The target was a MoaD/ThiS family protein from Candidatus Bathyarchaeota.

Target sequence: MKFKIKLFGSTREAVGQKEAEVTFNHEPITVTELKSTLYTVYPALVSGAGYLVVAVNRKVADDTATVTSTDELALLPLVSGG

Starting binder sequence: SNELDEEDREILKDTLISLAKKFMKQPGVSSDLRRELRVIRRKLKDDEIDSAVFMEQFMNIIRRNGSEEFIEFLKRQ

This is the structural model for those sequences.
Amino acid sequence: MKFKIKLFGSTREAVGQKEAEVTFNHEPITVTELKSTLYTVYPALVSGAGYLVVAVNRKVADDTATVTSTDELALLPLVSGG
Amino acid sequence: SNELDEEDREILKDTLISLAKKFMKQPGVSSDLRRELRVIRRKLKDDEIDSAVFMEQFMNIIRRNGSEEFIEFLKRQ
Repeated sequence: MKFKIKLFGSTREAVGQKEAEVTFNHEPITVTELKSTLYTVYPALVSGAGYLVVAVNRKVADDTATVTSTDELALLPLVSGG
Repeated sequence: SNELDEEDREILKDTLISLAKKFMKQPGVSSDLRRELRVIRRKLKDDEIDSAVFMEQFMNIIRRNGSEEFIEFLKRQ
């Protein structure tokens, strides 16, 4: 299953793309799993942004929330690293 | 171009409105903090400010009122 995540602000600049893509062999997945894989596939996300917020269908989600490949996903850099 | 298209702009705007609403509901958020957040949330909803301005103002309000609660709130969404 391919999960497409829209990027904004410093995450868009760090990755150089409007959207990130990660693949899992199962769904649903947790936001924890999604973030972990995003950081692995796109290392620029670790150094280019502070705490990253995942939004699912335009609502912020915690790390225990679950997502599917048909959900509208976004990654927001709300806290700049200092 | 790196300019946000209409769909991306709406996704970001709606998400930030939702974030502010959820944070305002946290029990540790004072009446004054809640009032400030309500003002900028309304301004974003009414397009008086854009999402970039909203994020700047939101984080300034958070810094004035202790960012540790906000970071813990984000981790527990």

Binding was never measured; all structures and outcomes described here were computed predictions.

## Round 1: Along helix 1

Under E7N+I11D+T15Y+K22F, the binder's predicted affinity fell steeply, so the starting design remained the template, the sequence on which further replacements were made. Binder I11 had rested against target K6, F8 and E72. Aspartate formed salt bridges with target K6 and R58, but left F8 and lay near the negatively charged E72. Binder Y15 reached more of the target than threonine had, F22 stayed on target V60, and N7 made no lasting contact. Exchanging a hydrophobic contact for charge repulsion at position 11 was a plausible cause, although no replacement was isolated.

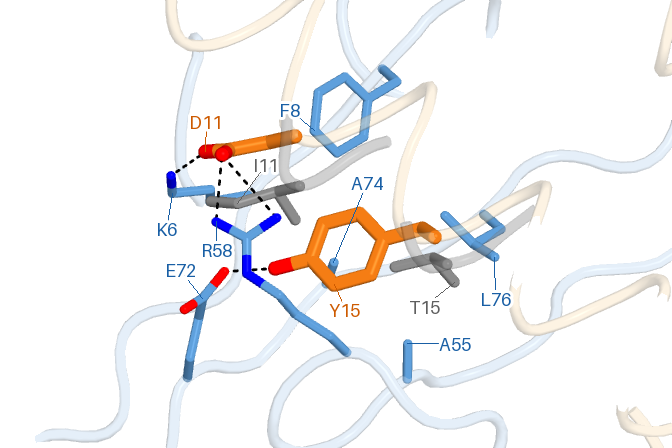
T15Y and I11D near target K6, F8, R58 and E72, with old side chains gray, new ones orange and target residues blue. Throughout, dashed lines are the polar contacts of just the one model drawn; the text follows the consensus of the predictions, so the two can differ.

## Round 2: Position 19

Judged against the template, the L19I variant's modelled hold on the target was neither firmer nor looser, and it was not kept. Both side chains reached from helix 1 to target V60 and L78, suggesting that this nonpolar patch accepted either branching pattern.

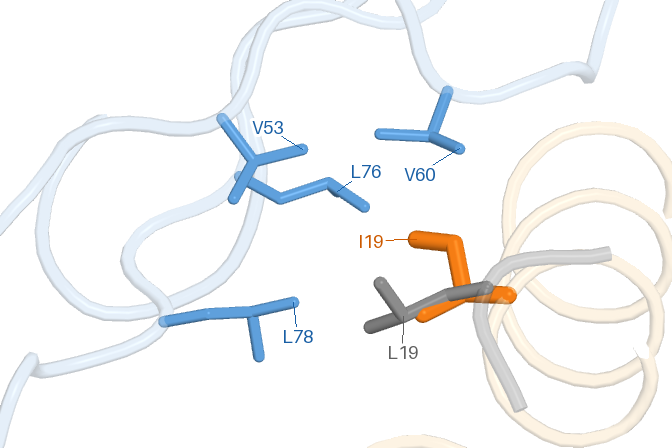
L19I beside target V53, V60, L76 and L78.

## Round 3: Position 8

With D8N in place, the binder was expected to match the template, which was retained. Binder D8, in helix 1, had formed salt bridges with target K6 and R12 while touching F8. Asparagine kept the F8 contact and hydrogen-bonded to K6, so the negative charge appeared dispensable.

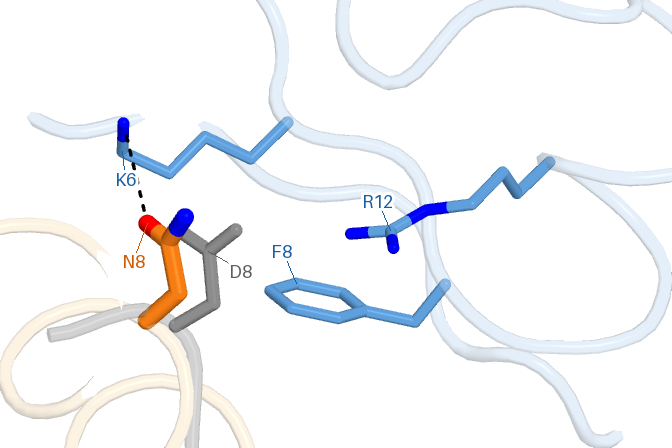
D8N beside target K6, F8 and R12.

## Round 4: Position 59

The M59F variant's affinity was estimated to be higher than the template's. Methionine, in binder helix 3, had only grazed target L78 and V79, whereas phenylalanine settled against both. Its broad, rigid ring probably covered these hydrophobic loop and strand residues more fully. Binder L74 also reached target L78, and binder Q77 gained contact with target V60 and a backbone hydrogen bond to K35. This variant became the template.

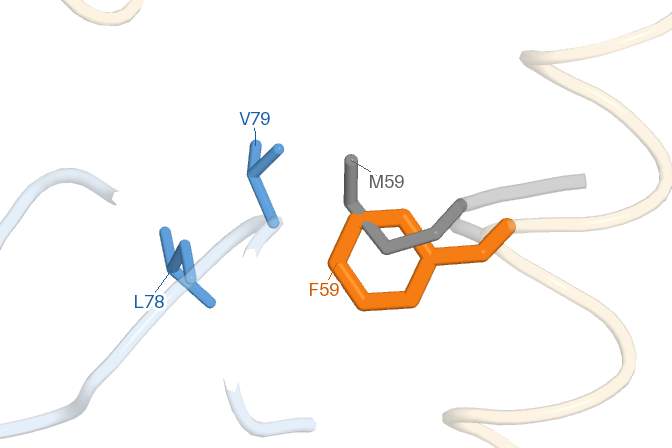
M59F beside target L78 and V79.

## Round 5: Position 3

In a word, the predicted effect of E3D was neutral, and it was not adopted. Binder E3, in a loop, had merely brushed target R12 and K18. The shorter aspartate made no persistent contact, but there was apparently little to lose.

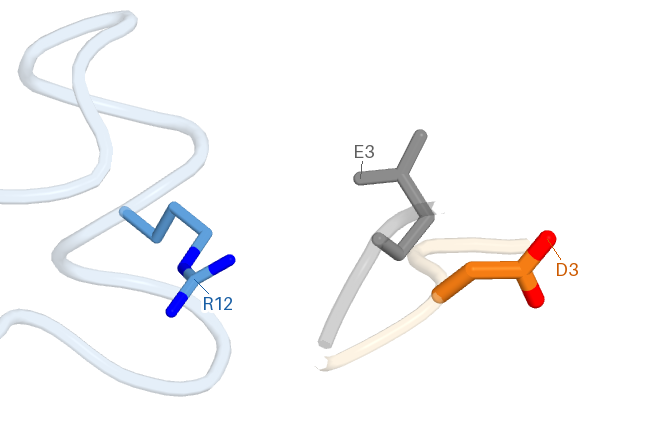
E3D near target R12.

## Round 6: Positions 15, 21, 47 and 75

In silico, the affinity of T15I+K21E+D47E+K75E was on par with that of the template, which stayed unchanged. Binder T15 had contacted target A55 and L76; isoleucine met A55 and R58. Binder positions 21 and 47 remained out of steady contact, and position 75 only skimmed target Y51 with either charge. Other changes may have cancelled out: binder S18 reached target K59, for example, while binder K22 lost its hydrogen bond to the target V60 backbone.

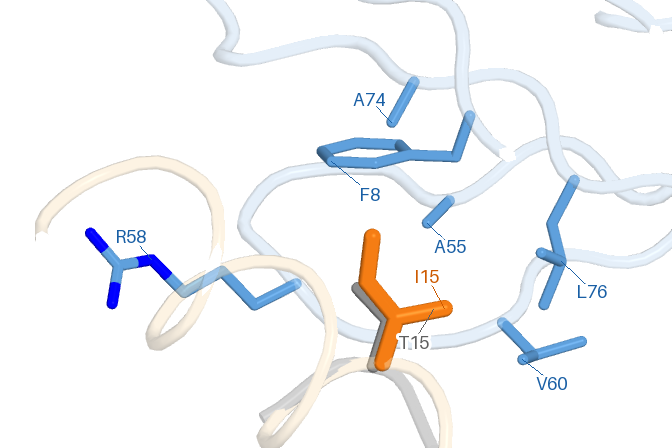
T15I among target A55, R58 and L76.

## Round 7: Position 11

Under I11L, predicted affinity moved downward, and the replacement was discarded. Leucine preserved the contacts with target K6, F8 and E72 and added R58, yet binder L12 lost target L76 and binder L74 lost target L78. Because the two isomers are similarly hydrophobic, shape was the likelier explanation: isoleucine, branched nearer the backbone, may have seated helix 1 more favorably.

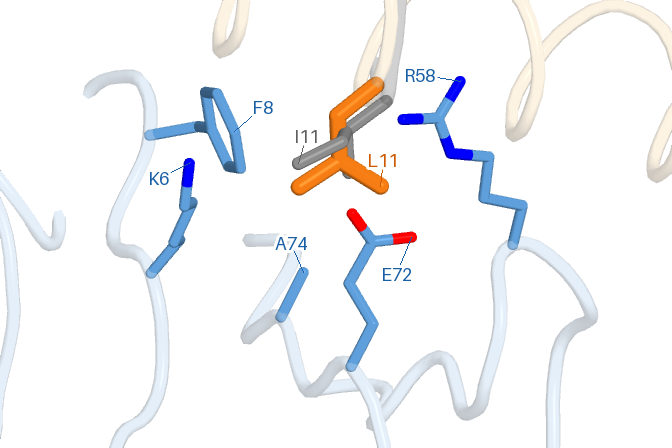
I11L among target K6, F8, R58 and E72.

## Round 8: Positions 11, 14, 59 and 74

Judged against the template, I11K+D14T+F59H+L74F had a far looser modelled hold and was rejected. The binder shifted on the target. Its K11 paired with target E72 but lost K6 and F8, and its T14 gave up the salt bridge to target R58. Binder H59 exchanged target L78 for Y51, while binder F74 kept leucine's partners. Losing hydrophobic contacts and an ion pair together probably mattered, but their shares could not be separated.

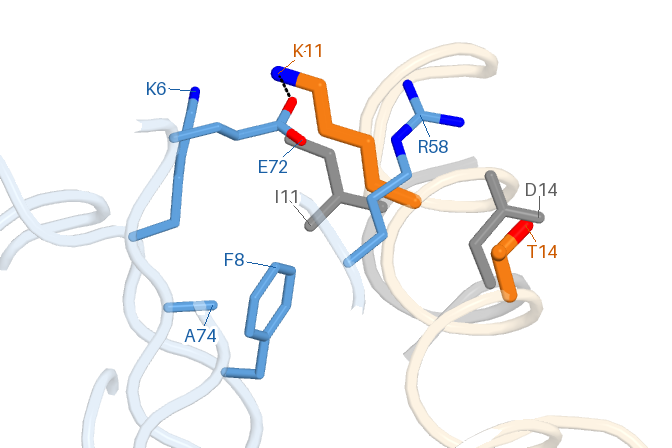
I11K and D14T near target K6, F8, R58 and E72.

## Round 9: Positions 8, 16, 70 and 77

If set against D8E+L16K+F70P+Q77V, the template was expected to be the better binder, and it was retained. Binder E8 kept the salt bridge to target R12 but not K6, and binder K16 lost leucine's faint contact with target L76. Binder P70 no longer met target V79, and binder V77 lacked the backbone hydrogen bond to target K35. Proline, having no backbone amide hydrogen, may also have disturbed helix 4.

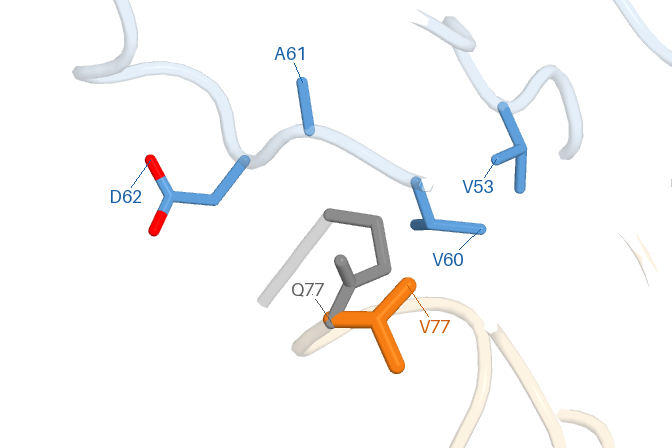
Q77V beside target V53, V60, A61 and D62.

## Round 10: Positions 8, 12, 19 and 77

The affinity of D8W+L12I+L19W+Q77Y was estimated to be far below the template's, and the set was dropped. Binder W8 spread across target F8, A55 and L76, among others, without aspartate's salt bridges. Binder I12 left target F8, binder W19 left target V60, and binder Y77 extended to target A61 and D62. The bulky rings may have levered helix 1 aside, since the binder moved and its I11 lost target K6 and F8.

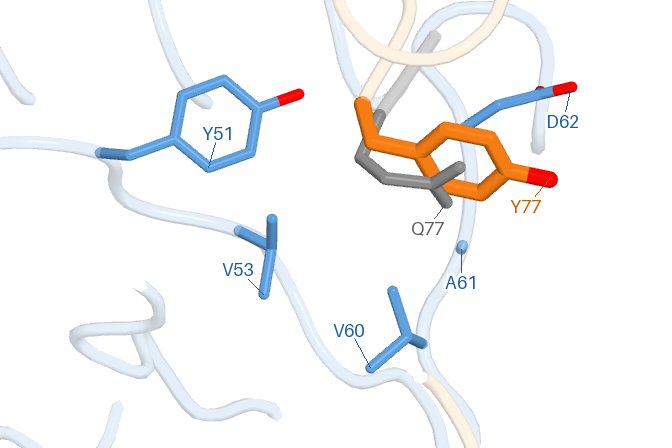
Q77Y beside target V60, A61 and D62.

## Round 11: Positions 11, 22, 55 and 70

Put briefly, the prediction for I11E+K22F+M55A+F70Y was much worse, and the template stood. Binder E11 kept isoleucine's neighbors and formed a salt bridge with target K6, but brought its charge close to target E72. Binder F22 could not supply lysine's hydrogen bond to the target V60 backbone, and binder A55 and Y70 had no stable contacts, the latter losing target V79. As in round 1, an acid at position 11 came with K22F, so either or both could have contributed.

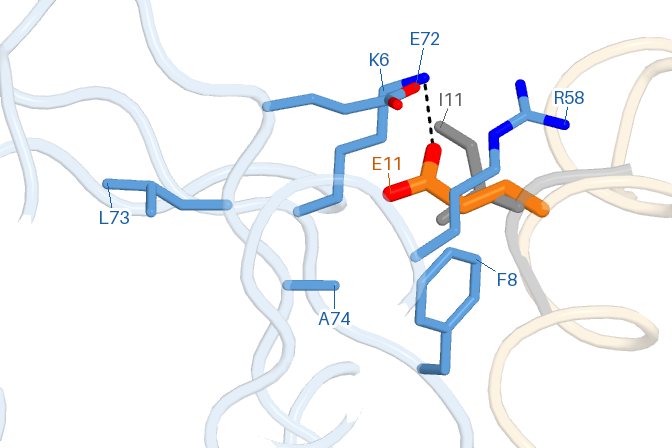
I11E among target K6, F8, R58 and E72.

## Round 12: Positions 15, 23, 25 and 65

In silico, T15I+F23Y+K25A+N65H improved on the template's affinity, and all four replacements were carried forward. Binder I15 again kept target A55 and traded L76 for R58, while the other replaced positions had no steady contact before or after. Binder S18 and I71 gained target K59 and Y51, respectively, and binder L12 lost target L76. T15I had brought no net gain in different company in round 6, and the contacts did not clearly explain this improvement.

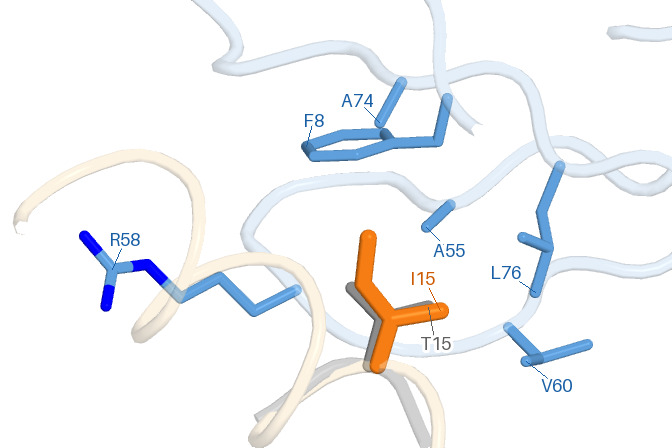
T15I with target F8, A55, R58 and L76.

## Round 13: Position 8

Under D8E, predicted affinity was essentially unmoved, and the template kept aspartate. Glutamate retained target F8 and the salt bridge to R12 while losing that to K6. Although the template had since changed, this suggested that the decline in round 9 arose from the accompanying replacements.

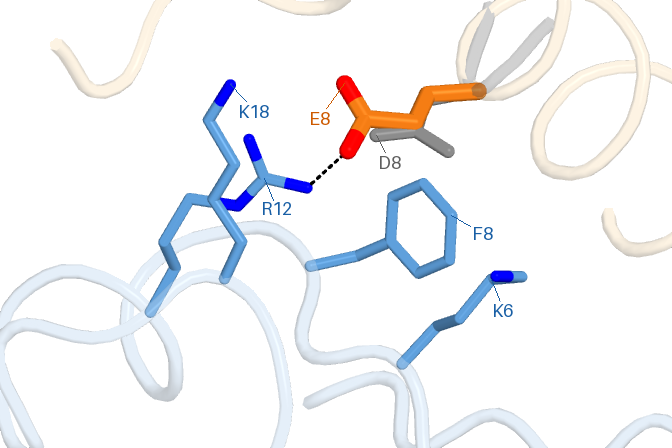
D8E beside target K6, F8, R12 and K18.

## Round 14: Position 63

Compared with the template, R63M had a modelled hold that was no firmer or looser, and it was set aside. The arginine in binder helix 3 had only glanced target G81, and losing so marginal a contact seemed to cost nothing.

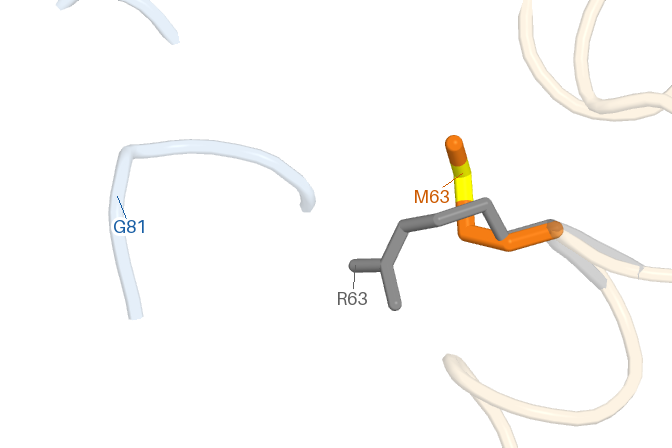
R63M near target G81.

## Round 15: Position 15

Had I15V been adopted, it was expected only to equal the template, so isoleucine stayed. Valine, likewise beta-branched, rested on the same target residues, A55 and R58, implying that the extra carbon of isoleucine contributed little.

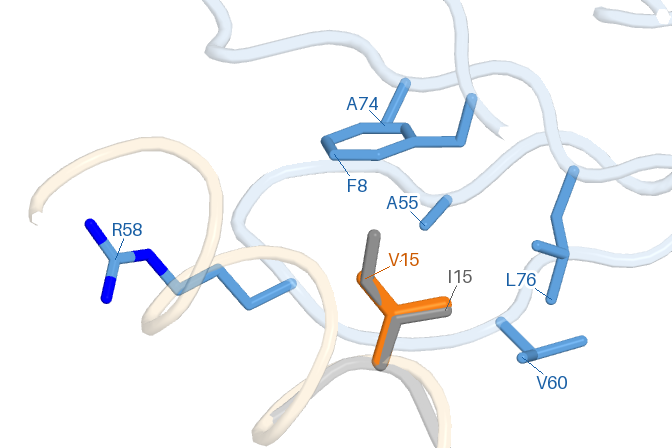
I15V among target A55, R58, V60 and L76.

## Round 16: Positions 12, 19, 22 and 76

The affinity of L12Y+L19Y+K22F+R76N was estimated to be lower than the template's, and the variant was not kept. Binder Y12 added target L76, and binder Y19 hydrogen-bonded to the target V79 backbone. However, binder F22 left target V60, binder S18 lost its hydrogen bond to that residue, and binder N76 touched target Y51 instead of pairing with the D63 backbone. The binder had shifted, perhaps to accommodate the rings, and its new contacts apparently did not compensate.

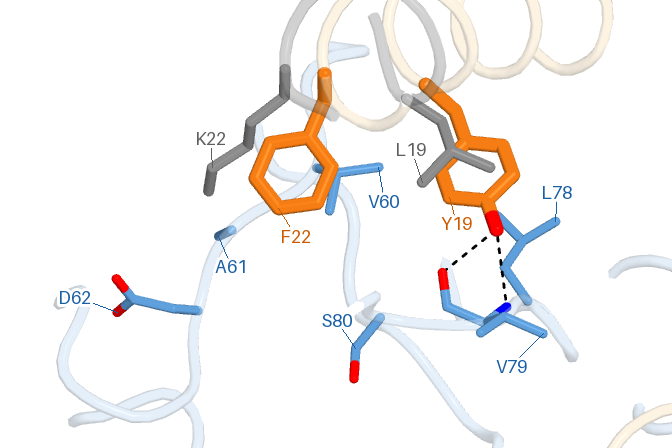
L19Y and K22F near target V60, L78, V79 and S80.

## Round 17: Position 60

Summed up in a word, N60D was neutral in the prediction, and it was not retained. Neither side chain at this binder helix 3 position engaged the target steadily, which presumably explained why the added charge was tolerated.

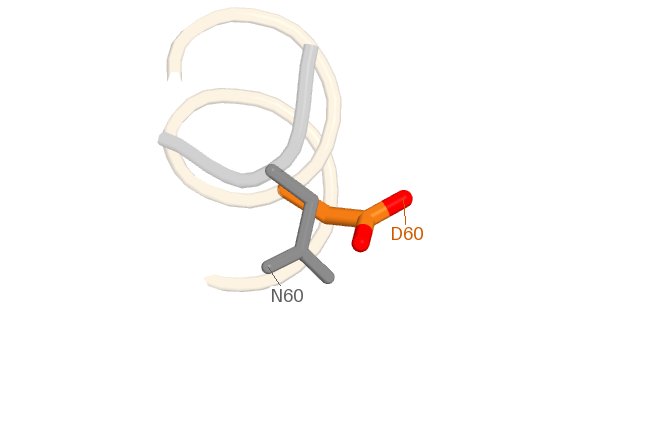
N60D, with no target residue near enough to be drawn.

## The resulting design

The best design carried T15I+F23Y+K25A+M59F+N65H and was predicted to bind far better than the starting binder, with a confidently modelled interface.

Final binder sequence: SNELDEEDREILKDILISLAKKYMAQPGVSSDLRRELRVIRRKLKDDEIDSAVFMEQFFNIIRRHGSEEFIEFLKRQ

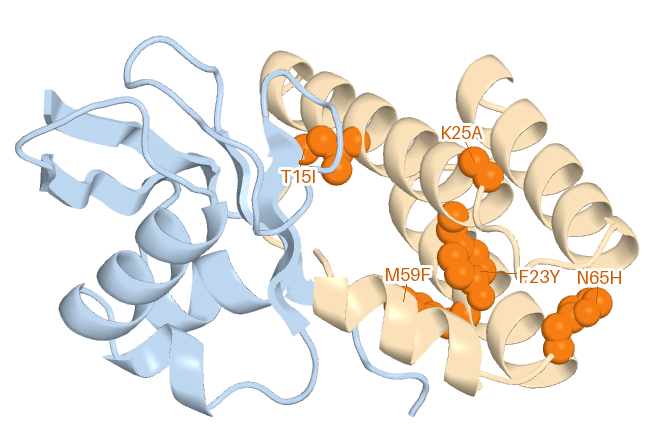
The whole final complex, with the target pale blue, the binder pale orange and side chains that differ from the start as orange spheres.

The predictions favored hydrophobic coverage of two target regions. Around target F8 and A55, binder helix 1 supplied I11, L12 and isoleucine or valine at position 15. Isoleucine was preferred even to leucine at position 11. Around target V60, L78 and Y51, the binder offered leucine or isoleucine at position 19, together with M55, I71, L74 and F59; this phenylalanine was the only replacement to give a predicted gain alone.

Polar contacts bordered these regions. In the favored arrangement, binder D14 paired with target R58, binder S18 and K22 hydrogen-bonded to the target V60 backbone, and the backbones of binder R76 and Q77 engaged target D63 and K35. Binder position 8 accepted aspartate, glutamate or asparagine, and the replacements at peripheral positions 3, 60 and 63 made little difference.

The predictions argued against a charge at binder position 11, aromatic rings at positions 8, 19 and 22, and proline in helix 4, although each was tested only in combination. Overall, they favored filling a loosely covered hydrophobic patch while preserving the seating of helix 1 and the hydrogen bonds beside it.